# An antibody Fv against an acidic face of a MarR-type protein

The surface covered by this antibody lay mostly along a helical stretch of its target, an HTH marR-type domain-containing protein from a Marinimicrobia bacterium. Glutamates lined much of it, interrupted by aromatic and aliphatic side chains, with a loop at one end and several basic residues at the other. All the structures and effects described here came from a prediction model, and real binding may differ.

Target sequence: MYITNMQYSEFLFQLFFNLKALYQKNLNIPNISFQQALTLAIIDESGLKMSRLSKMLGIDNSTTTRLIDGLEKKGLVRRRRDDFDSRSLKVFLTNDGEKIYTSIELQLEEISFEIEKQLNKKNREQIVEAGIALNWALSKKLYK

Starting Fv: VH: DVQLKQSGPGLVQPSQSLSITCTVSGFSYFFLTIHWVRQSPGKGLEWLGVIRSRSTTYYNAAFISRLTISKDNSKSQVFFKMNSLQANDTGIYYCGRKIYKYGIAYWGQGTSVTVSS VL: DIQMTQTTSSLSASLGDRVTISCRASQDIENDLNWYQQKPDGTVKLLIYYASFLQSGVPSRFSGSGSGTDYSLTISNLEQEDIATYFCQQSKLYPLTFGGGTKLEIK

This is the structural model for those sequences.
């Protein structure tokens, strides 16, 4: 039974745990942890600054460094100096990292499709509209 | 709402190149995948190729030697370039947004291309 | 390559009619079949994806069915705005391929 007058905090927490559980159950990349998969999924093809990566993942810089060290040891990422700011490092996917990224992308798309199959047409439209507004609010809080 | 707007010349001389820009608005910071389709009197609708979120491209084998699809994520633009046009390349060229397992849900308005002899 | 066949290229019907448009694939495409509507002005709109799922904003009088190699688009209670050409398209394998289209006209 769904609570139609649910407090906003309950709604957000339930949504987070349901999505997390669903992704962890269904995102299957051999020898890649869930955190590593998320990290690979957000590294832009033009590279991503280490400080930006920390913000996007919601973790501190030292944790980010260890995460990237592990991925670099697996041959999935490389670090190099930013072409426009030689004091900052950018992270790039290697060729092997790109193959893993493609697998992640396809699996995320499949998971999303399976969720959509459970929804009627009206709810699909409403959820997308509400989700855009919610994501905007979350982004402002994360990156202000 | 997602919109795709196309720009490019409509009249092309034989052996010349066709360039179309597809500008995407409304949404697109992950998994931007843009397909190109044309409609011609002789062959109906033909899929030409796709560019995925990581600039990985796949081309219809019939066009691979003369077709280049590229993009600029900072401008949310996808670029279509086809070389060596001939009269049978006359038709309407579309860009479209497709996600795996879904159809092409968002279509550009189309670019009518005439290759004059 | 997977060939998509719509044997009916043109169809006439009256307002209020039920119309069925068929599409056949040269091999099993596992329901990875989409239907599009192209209006006379050239605008293209997705109607149905994955054989039977109705796209957002599409009237419920449109429905899709079928499996394997044989698929159908049904329009119930035909309306004037349904004058268009209808295409099926498979997404199972690259290159993506389209049916030849079925032009629908109202008597």
């Amino acid at each position: 039974m769904y609570i139609t007058n649910m407090q906003y905090s309950e709604f957000l927490f339930q949504l987070f745990f349901n999505l997390k559980a669903l992704y962890q159950k269904n995102l299957n990349i051999p020898n890649i942890s869930f955190q590593q998969a998320l990290t690979l999924a957000i590294i832009d093809e033009s590279g991503l600054k280490m400080s930006r990566l920390s913000k996007m993942l919601g973790i501190d810089n030292s944790t980010t460094t260890r995460l990237i060290d592990g991925l670099e040891k697996k041959g999935l990422v490389r670090r190099r100096r930013d072409d426009f700011d030689s004091r900052s490092l950018k992270v790039f996917l290697t060729n092997d990292g790109e193959k893993i990224y493609t697998s992640i992308e396809l699996q995320l798309e499949e998971i999303s499709f399976e969720i959509e199959k459970q929804l009627n047409k009206k709810n699909r439209e409403q959820i997308v509209e509400a989700g855009i507004a919610l994501n905007w609010a979350l982004s402002k809080k994360l990156y202000k | 709402d997602v919109q795709l707007k196309q720009s490019g010349p409509g009249l092309v001389q034989p052996s010349q190149s066709l360039s179309i820009t597809c500008t995407v608005s409304g949404f697109s910071y992950f998994f931007l995948t843009i397909h190109w389709v044309r409609q011609s009197p002789g062959k109906g609708l033909e899929w030409l190729g796709v560019i995925r979120s990581r600039s990985t491209t796949y081309y219809n084998a019939a066009f691979i030697s003369r077709l280049t699809i590229s993009k600029d994520n900072s401008k949310s633009q996808v670029f279509f370039k086809m070389n060596s046009l001939q009269a049978n390349d006359t038709g309407i060229y579309y860009c479209g947004r497709k996600i795996y397992k879904y159809g092409i849900a968002y279509w550009g308005q189309g670019t009518s291309v005439t290759v004059s002899s | 390559d997977i060939q998509m066949t719509q044997t009916t290229s043109s169809l006439s019907a009256s307002l209020g009619d039920r119309v069925t448009i068929s599409c056949r694939a040269s091999q099993d495409i596992e329901n990875d079949l989409n239907w599009y509507q192209q209006k006379p002005d050239g605008t293209v709109k997705l109607l149905i994806y994955y054989a039977s799922f109705l796209q957002s904003g599409v009237p419920s009088r449109f429905s899709g069915s079928g499996s394997g190699t044989d698929y159908s688009l049904t329009i119930s209670n035909l309306e004037q705005e349904d004058i268009a050409t209808y295409f099926c398209q498979q997404s199972k394998l690259y290159p993506l391929t389209f049916g030849g289209g079925t032009k629908l006209e109202i008597k």

Residues are numbered sequentially along each chain. Antibody residues are labelled heavy or light, and all others belong to the target. Each design was compared with the parent sequence, meaning the best one found up to that point.

## The ends and middle of the helical face

The first design carried light L54->E in CDR-L2, where the leucine had rested against K121. Binding to the target after this edit was predicted to improve. The glutamate kept the contact with K121 and added a backbone hydrogen bond to R124. An acidic side chain probably suited these basic neighbours better than a hydrocarbon did, and the edit was carried forward.

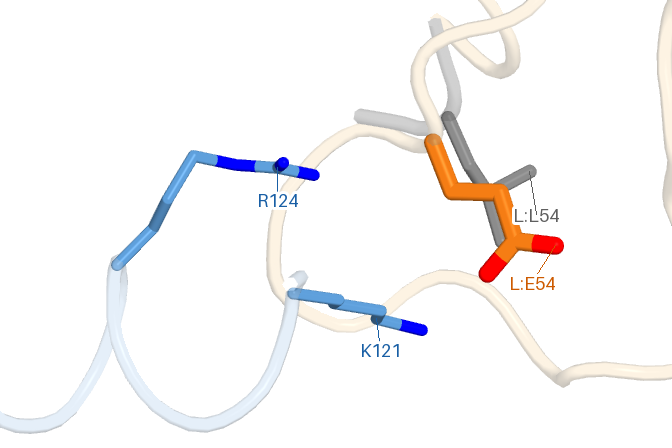
Light L54->E beside target K121 and R124, with the old side chain in gray, the new one in orange and target residues in blue. Each close-up shows one of several predicted models, with close polar atoms joined by dashes; the text follows the consensus of the predictions, so the two can differ.

Heavy F31->V altered a CDR-H1 phenylalanine that had lain against E105 and L108. Of the parent sequence and this variant, the better predicted binder was the parent. Valine still touched E105 but no longer reached L108. The larger ring had apparently covered a piece of nonpolar surface that a short, branched side chain left exposed.

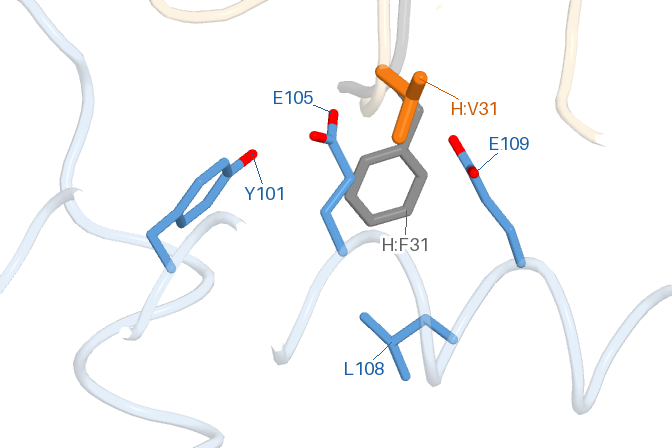
Heavy F31->V with target Y101, E105, L108 and E109.

In CDR-H3, heavy Y100->F removed the hydroxyl from a tyrosine that had spread across E109, E110 and F113. The variant's computed affinity for the target decreased. Phenylalanine retained only the contact with E109. The hydroxyl may have helped seat the ring on this polar surface, although the parent showed no hydrogen bond from it at this stage.

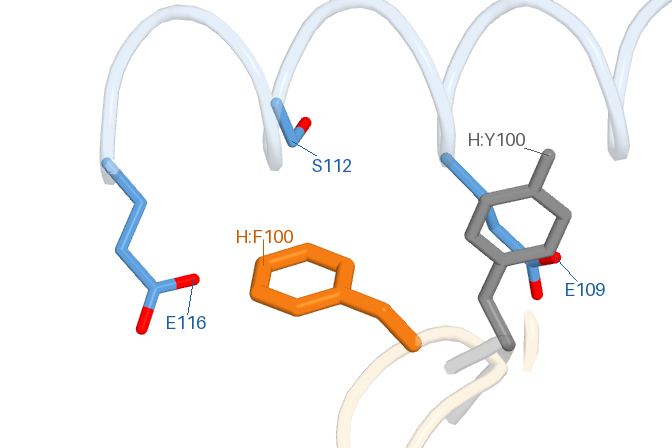
Heavy Y100->F with target E109, S112 and E116, the old binder superimposed on the new pose.

Heavy R54->T changed a CDR-H2 residue at the loop end of the site. The arginine had hydrogen-bonded to the backbone of I43, lain against E45 and Y101, and formed a salt bridge with E98. Predicted binding after this edit fell sharply. The model could not place the variant reliably, so no new contacts could be assigned. Threonine was presumably too short to span the gap between the target's loop and helix, and the parent sequence stood.

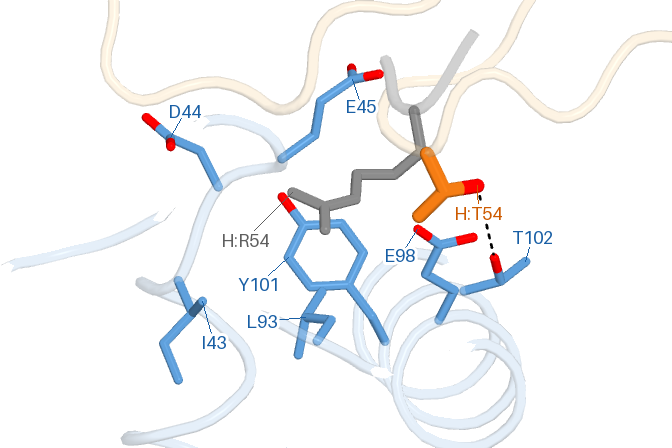
Heavy R54->T with target I43, D44, E45, L93, E98, Y101 and T102.

## Around target F113 and E116

Light Y49->F edited a framework tyrosine that had packed against F113 and made hydrogen bonds with E116 and R124. Between the parent sequence and the variant, neither was expected to be clearly the better binder. Phenylalanine stayed against F113 and gave up the hydrogen bonds. These seemed to have been worth little, as often happens when water can satisfy the same polar groups. The tyrosine was retained.

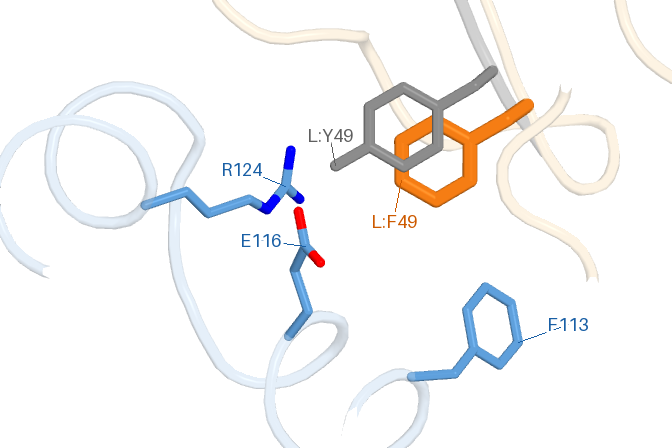
Light Y49->F with target F113, E116 and R124.

The next design, light Y49->D, replaced the same tyrosine and its contacts with F113, E116 and R124. The variant's predicted affinity dropped steeply, and no dependable model of the complex emerged. A likely cause was the negative charge introduced near E116, since neighbouring carboxylates repel each other and are costly to shield from water.

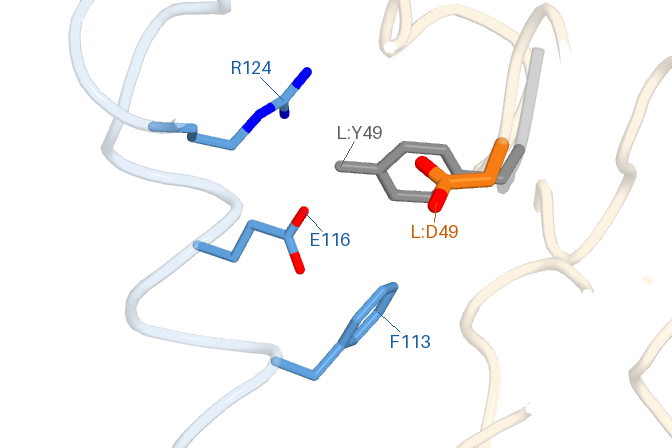
Light Y49->D with target F113, E116 and R124.

Heavy Y102->R approached this patch from CDR-H3. The tyrosine had leaned on F113 and E116 and hydrogen-bonded to the latter. Binding after the edit was computed to improve greatly. Arginine gave up the packing and formed a salt bridge with E116. On so acidic a face, pairing the glutamate with a full positive charge was probably worth more than a neutral hydrogen bond and a ring contact. This design, which also held light E54, became the parent sequence.

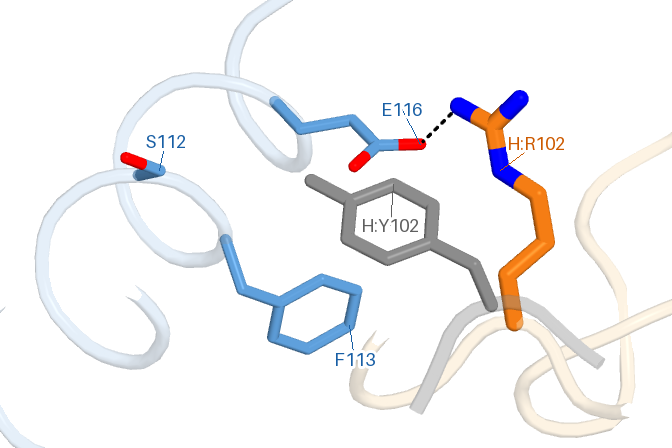
Heavy Y102->R with target S112, F113 and E116.

In the new parent, light Y49 lay against E116 and still hydrogen-bonded to E116 and R124. The following design made the edit light Y49->S. Neither sequence emerged as the better predicted binder, and the parent was kept. Serine made no lasting contact with the target, but the surrounding interface rearranged. Heavy I99 gained contact with E109, heavy K101 formed a salt bridge with E110, and heavy R102 settled against F113. Meanwhile, heavy R52 lost its salt bridge with E109, heavy Y100 left F113, and light S56 lost its hydrogen bond to E125.

These shifts may have offset one another. The tolerance of serine also suggested that aspartate had suffered from its charge more than from its small size, although the two were tried in different parents.

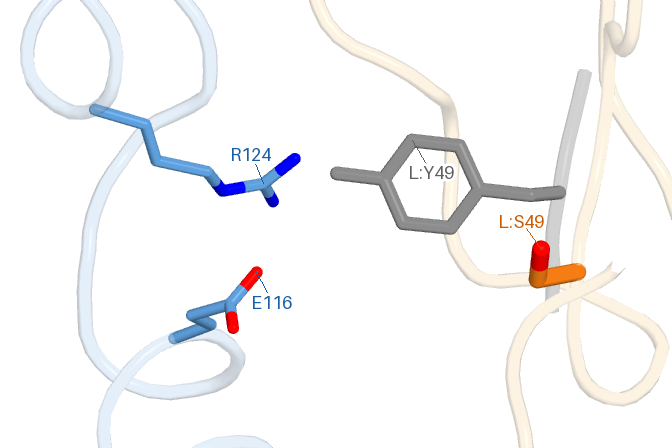
Light Y49->S with target E116 and R124.

## The light-chain loops

Light E30->S removed a charge from CDR-L1, at a position with no persistent contact with the target. The variant's expected affinity was maintained. Serine was no more engaged than glutamate, and the position was probably too distant for its charge to matter much. The edit was not carried forward.

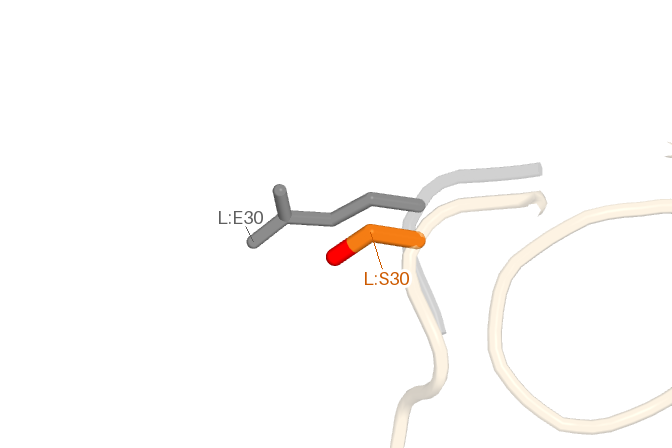
Light E30->S, with no target residue near enough to be drawn.

Light F53->L changed a CDR-L2 residue that had rested on K117. Modelled binding after this edit was essentially unchanged. Leucine packed against F113 instead, and the neighbouring light E54 gained a salt bridge with R124. One set of contacts appeared to have been traded for another of similar value, and the parent sequence kept its phenylalanine.

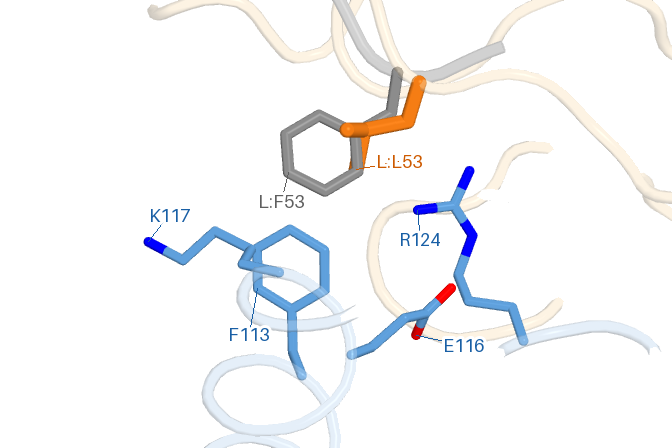
Light F53->L with target F113, E116, K117 and R124.

## CDR-H2 and the target's loop

Heavy R54->A returned to the arginine that linked the I43 backbone with E45, E98 and Y101. Of the parent sequence and this variant, the parent was by far the better predicted binder. Alanine touched E98 and Y101, and heavy S53 also came against Y101, but the backbone hydrogen bond, the salt bridge and the contact with E45 were gone. As with threonine, a short side chain seemed unable to reach the target's loop.

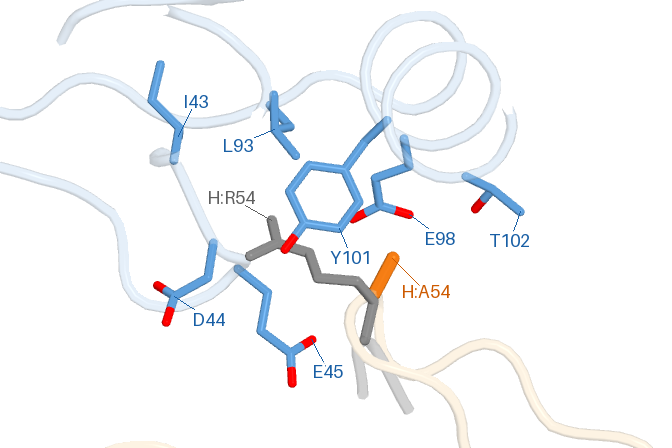
Heavy R54->A with target I43, D44, E45, L93, E98, Y101 and T102.

Nearby, heavy R52->Y replaced an arginine that had formed salt bridges with E105 and E109. The variant's computed affinity decreased. Tyrosine found no stable partner on the target. These glutamates lay one helical turn apart, and a flexible cation probably served them better than a neutral ring could.

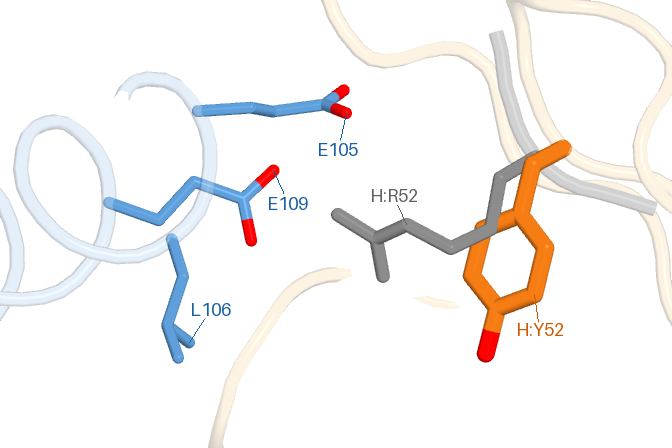
Heavy R52->Y with target E105, L106 and E109.

Heavy R54->Y put an aromatic residue in place of the arginine that contacted I43, E45, E98 and Y101. Binding after this edit was predicted to stay about the same, so arginine remained in the parent sequence. Tyrosine hydrogen-bonded to the backbone of I43 and D44, and it nestled against D44, E45, L93, E98 and Y101. Its broader packing may have compensated for the missing salt bridge. Taken with threonine and alanine, it suggested that this position needed bulk and a hydrogen-bonding tip able to reach the loop, whether charged or not.

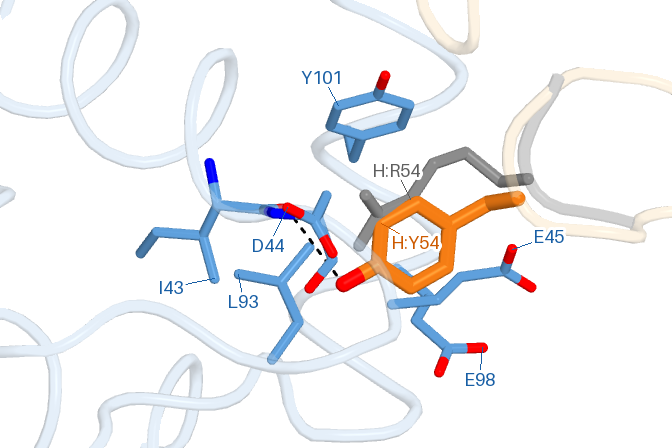
Heavy R54->Y with target I43, D44, E45, L93, E98 and Y101.

## Around target E109

Heavy T33->Q lengthened a CDR-H1 side chain that had made no consistent contact with the target. Of the parent sequence and the variant, the variant was expected to bind better. Glutamine only grazed E109, too faint a contact to explain the gain. An indirect effect on the neighbouring loops was possible but not demonstrated. The edit joined the parent sequence.

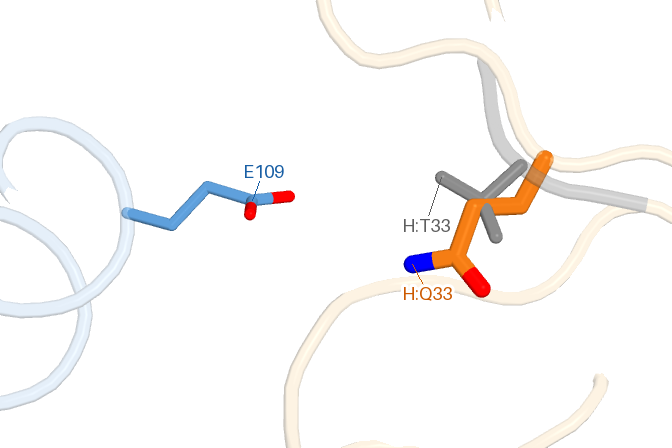
Heavy T33->Q with target E109.

Heavy Y100->I changed a tyrosine that by now covered L106, E109, E110 and F113 and hydrogen-bonded to E110. The variant's predicted affinity decreased, and the edit was dropped. Like phenylalanine before it, isoleucine touched only E109. Both results suggested that a nonpolar side chain was insufficient here, and that the ring and hydroxyl together let tyrosine lie across this mixed surface.

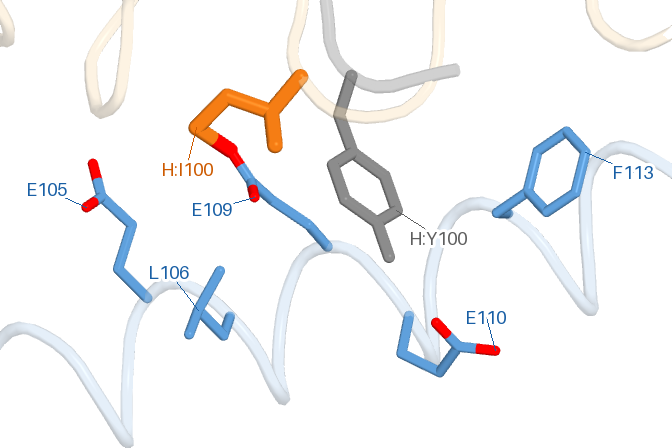
Heavy Y100->I with target E105, L106, E109, E110 and F113.

## The interface as a whole

The best design combined light L54->E, heavy Y102->R and heavy T33->Q. It was predicted to bind far better than the starting Fv, and its interface was modelled with confidence.

Final Fv: VH: DVQLKQSGPGLVQPSQSLSITCTVSGFSYFFLQIHWVRQSPGKGLEWLGVIRSRSTTYYNAAFISRLTISKDNSKSQVFFKMNSLQANDTGIYYCGRKIYKRGIAYWGQGTSVTVSS VL: DIQMTQTTSSLSASLGDRVTISCRASQDIENDLNWYQQKPDGTVKLLIYYASFEQSGVPSRFSGSGSGTDYSLTISNLEQEDIATYFCQQSKLYPLTFGGGTKLEIK

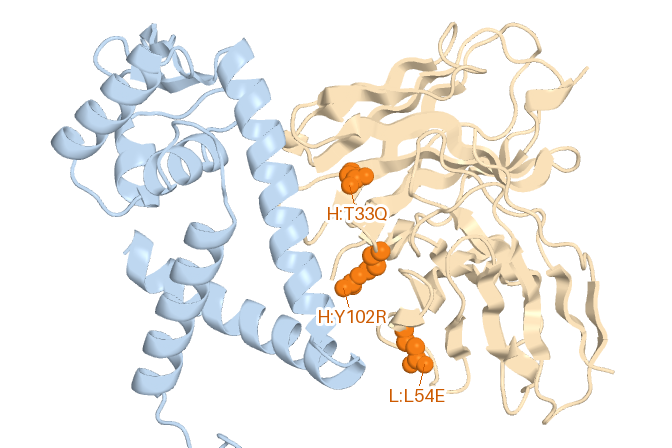
The whole final complex, with the target in pale blue, the binder in pale orange and the side chains that differ from the start as orange spheres.

The predictions favored charges matched to the local surface. Arginine at heavy 102 paired with E116, while glutamate at light 54 suited the basic end, where it formed a salt bridge with K121 in the final model. Arginine was also preferred to tyrosine at heavy 52, although its salt bridges did not persist in that model. Glutamine was favored over threonine at heavy 33, for reasons that remained unclear.

They also favored large side chains at the main packing sites. These were arginine or tyrosine at heavy 54 to reach the I43 backbone, phenylalanine at heavy 31 to cover L108, and tyrosine at heavy 100 to span E109, E110 and F113. Light 30, light 53 and light 49 tolerated the neutral replacements tried. The changes to avoid, by these predictions, were a short residue at heavy 54 or heavy 31, a purely nonpolar one at heavy 100, and an acidic one at light 49 beside E116.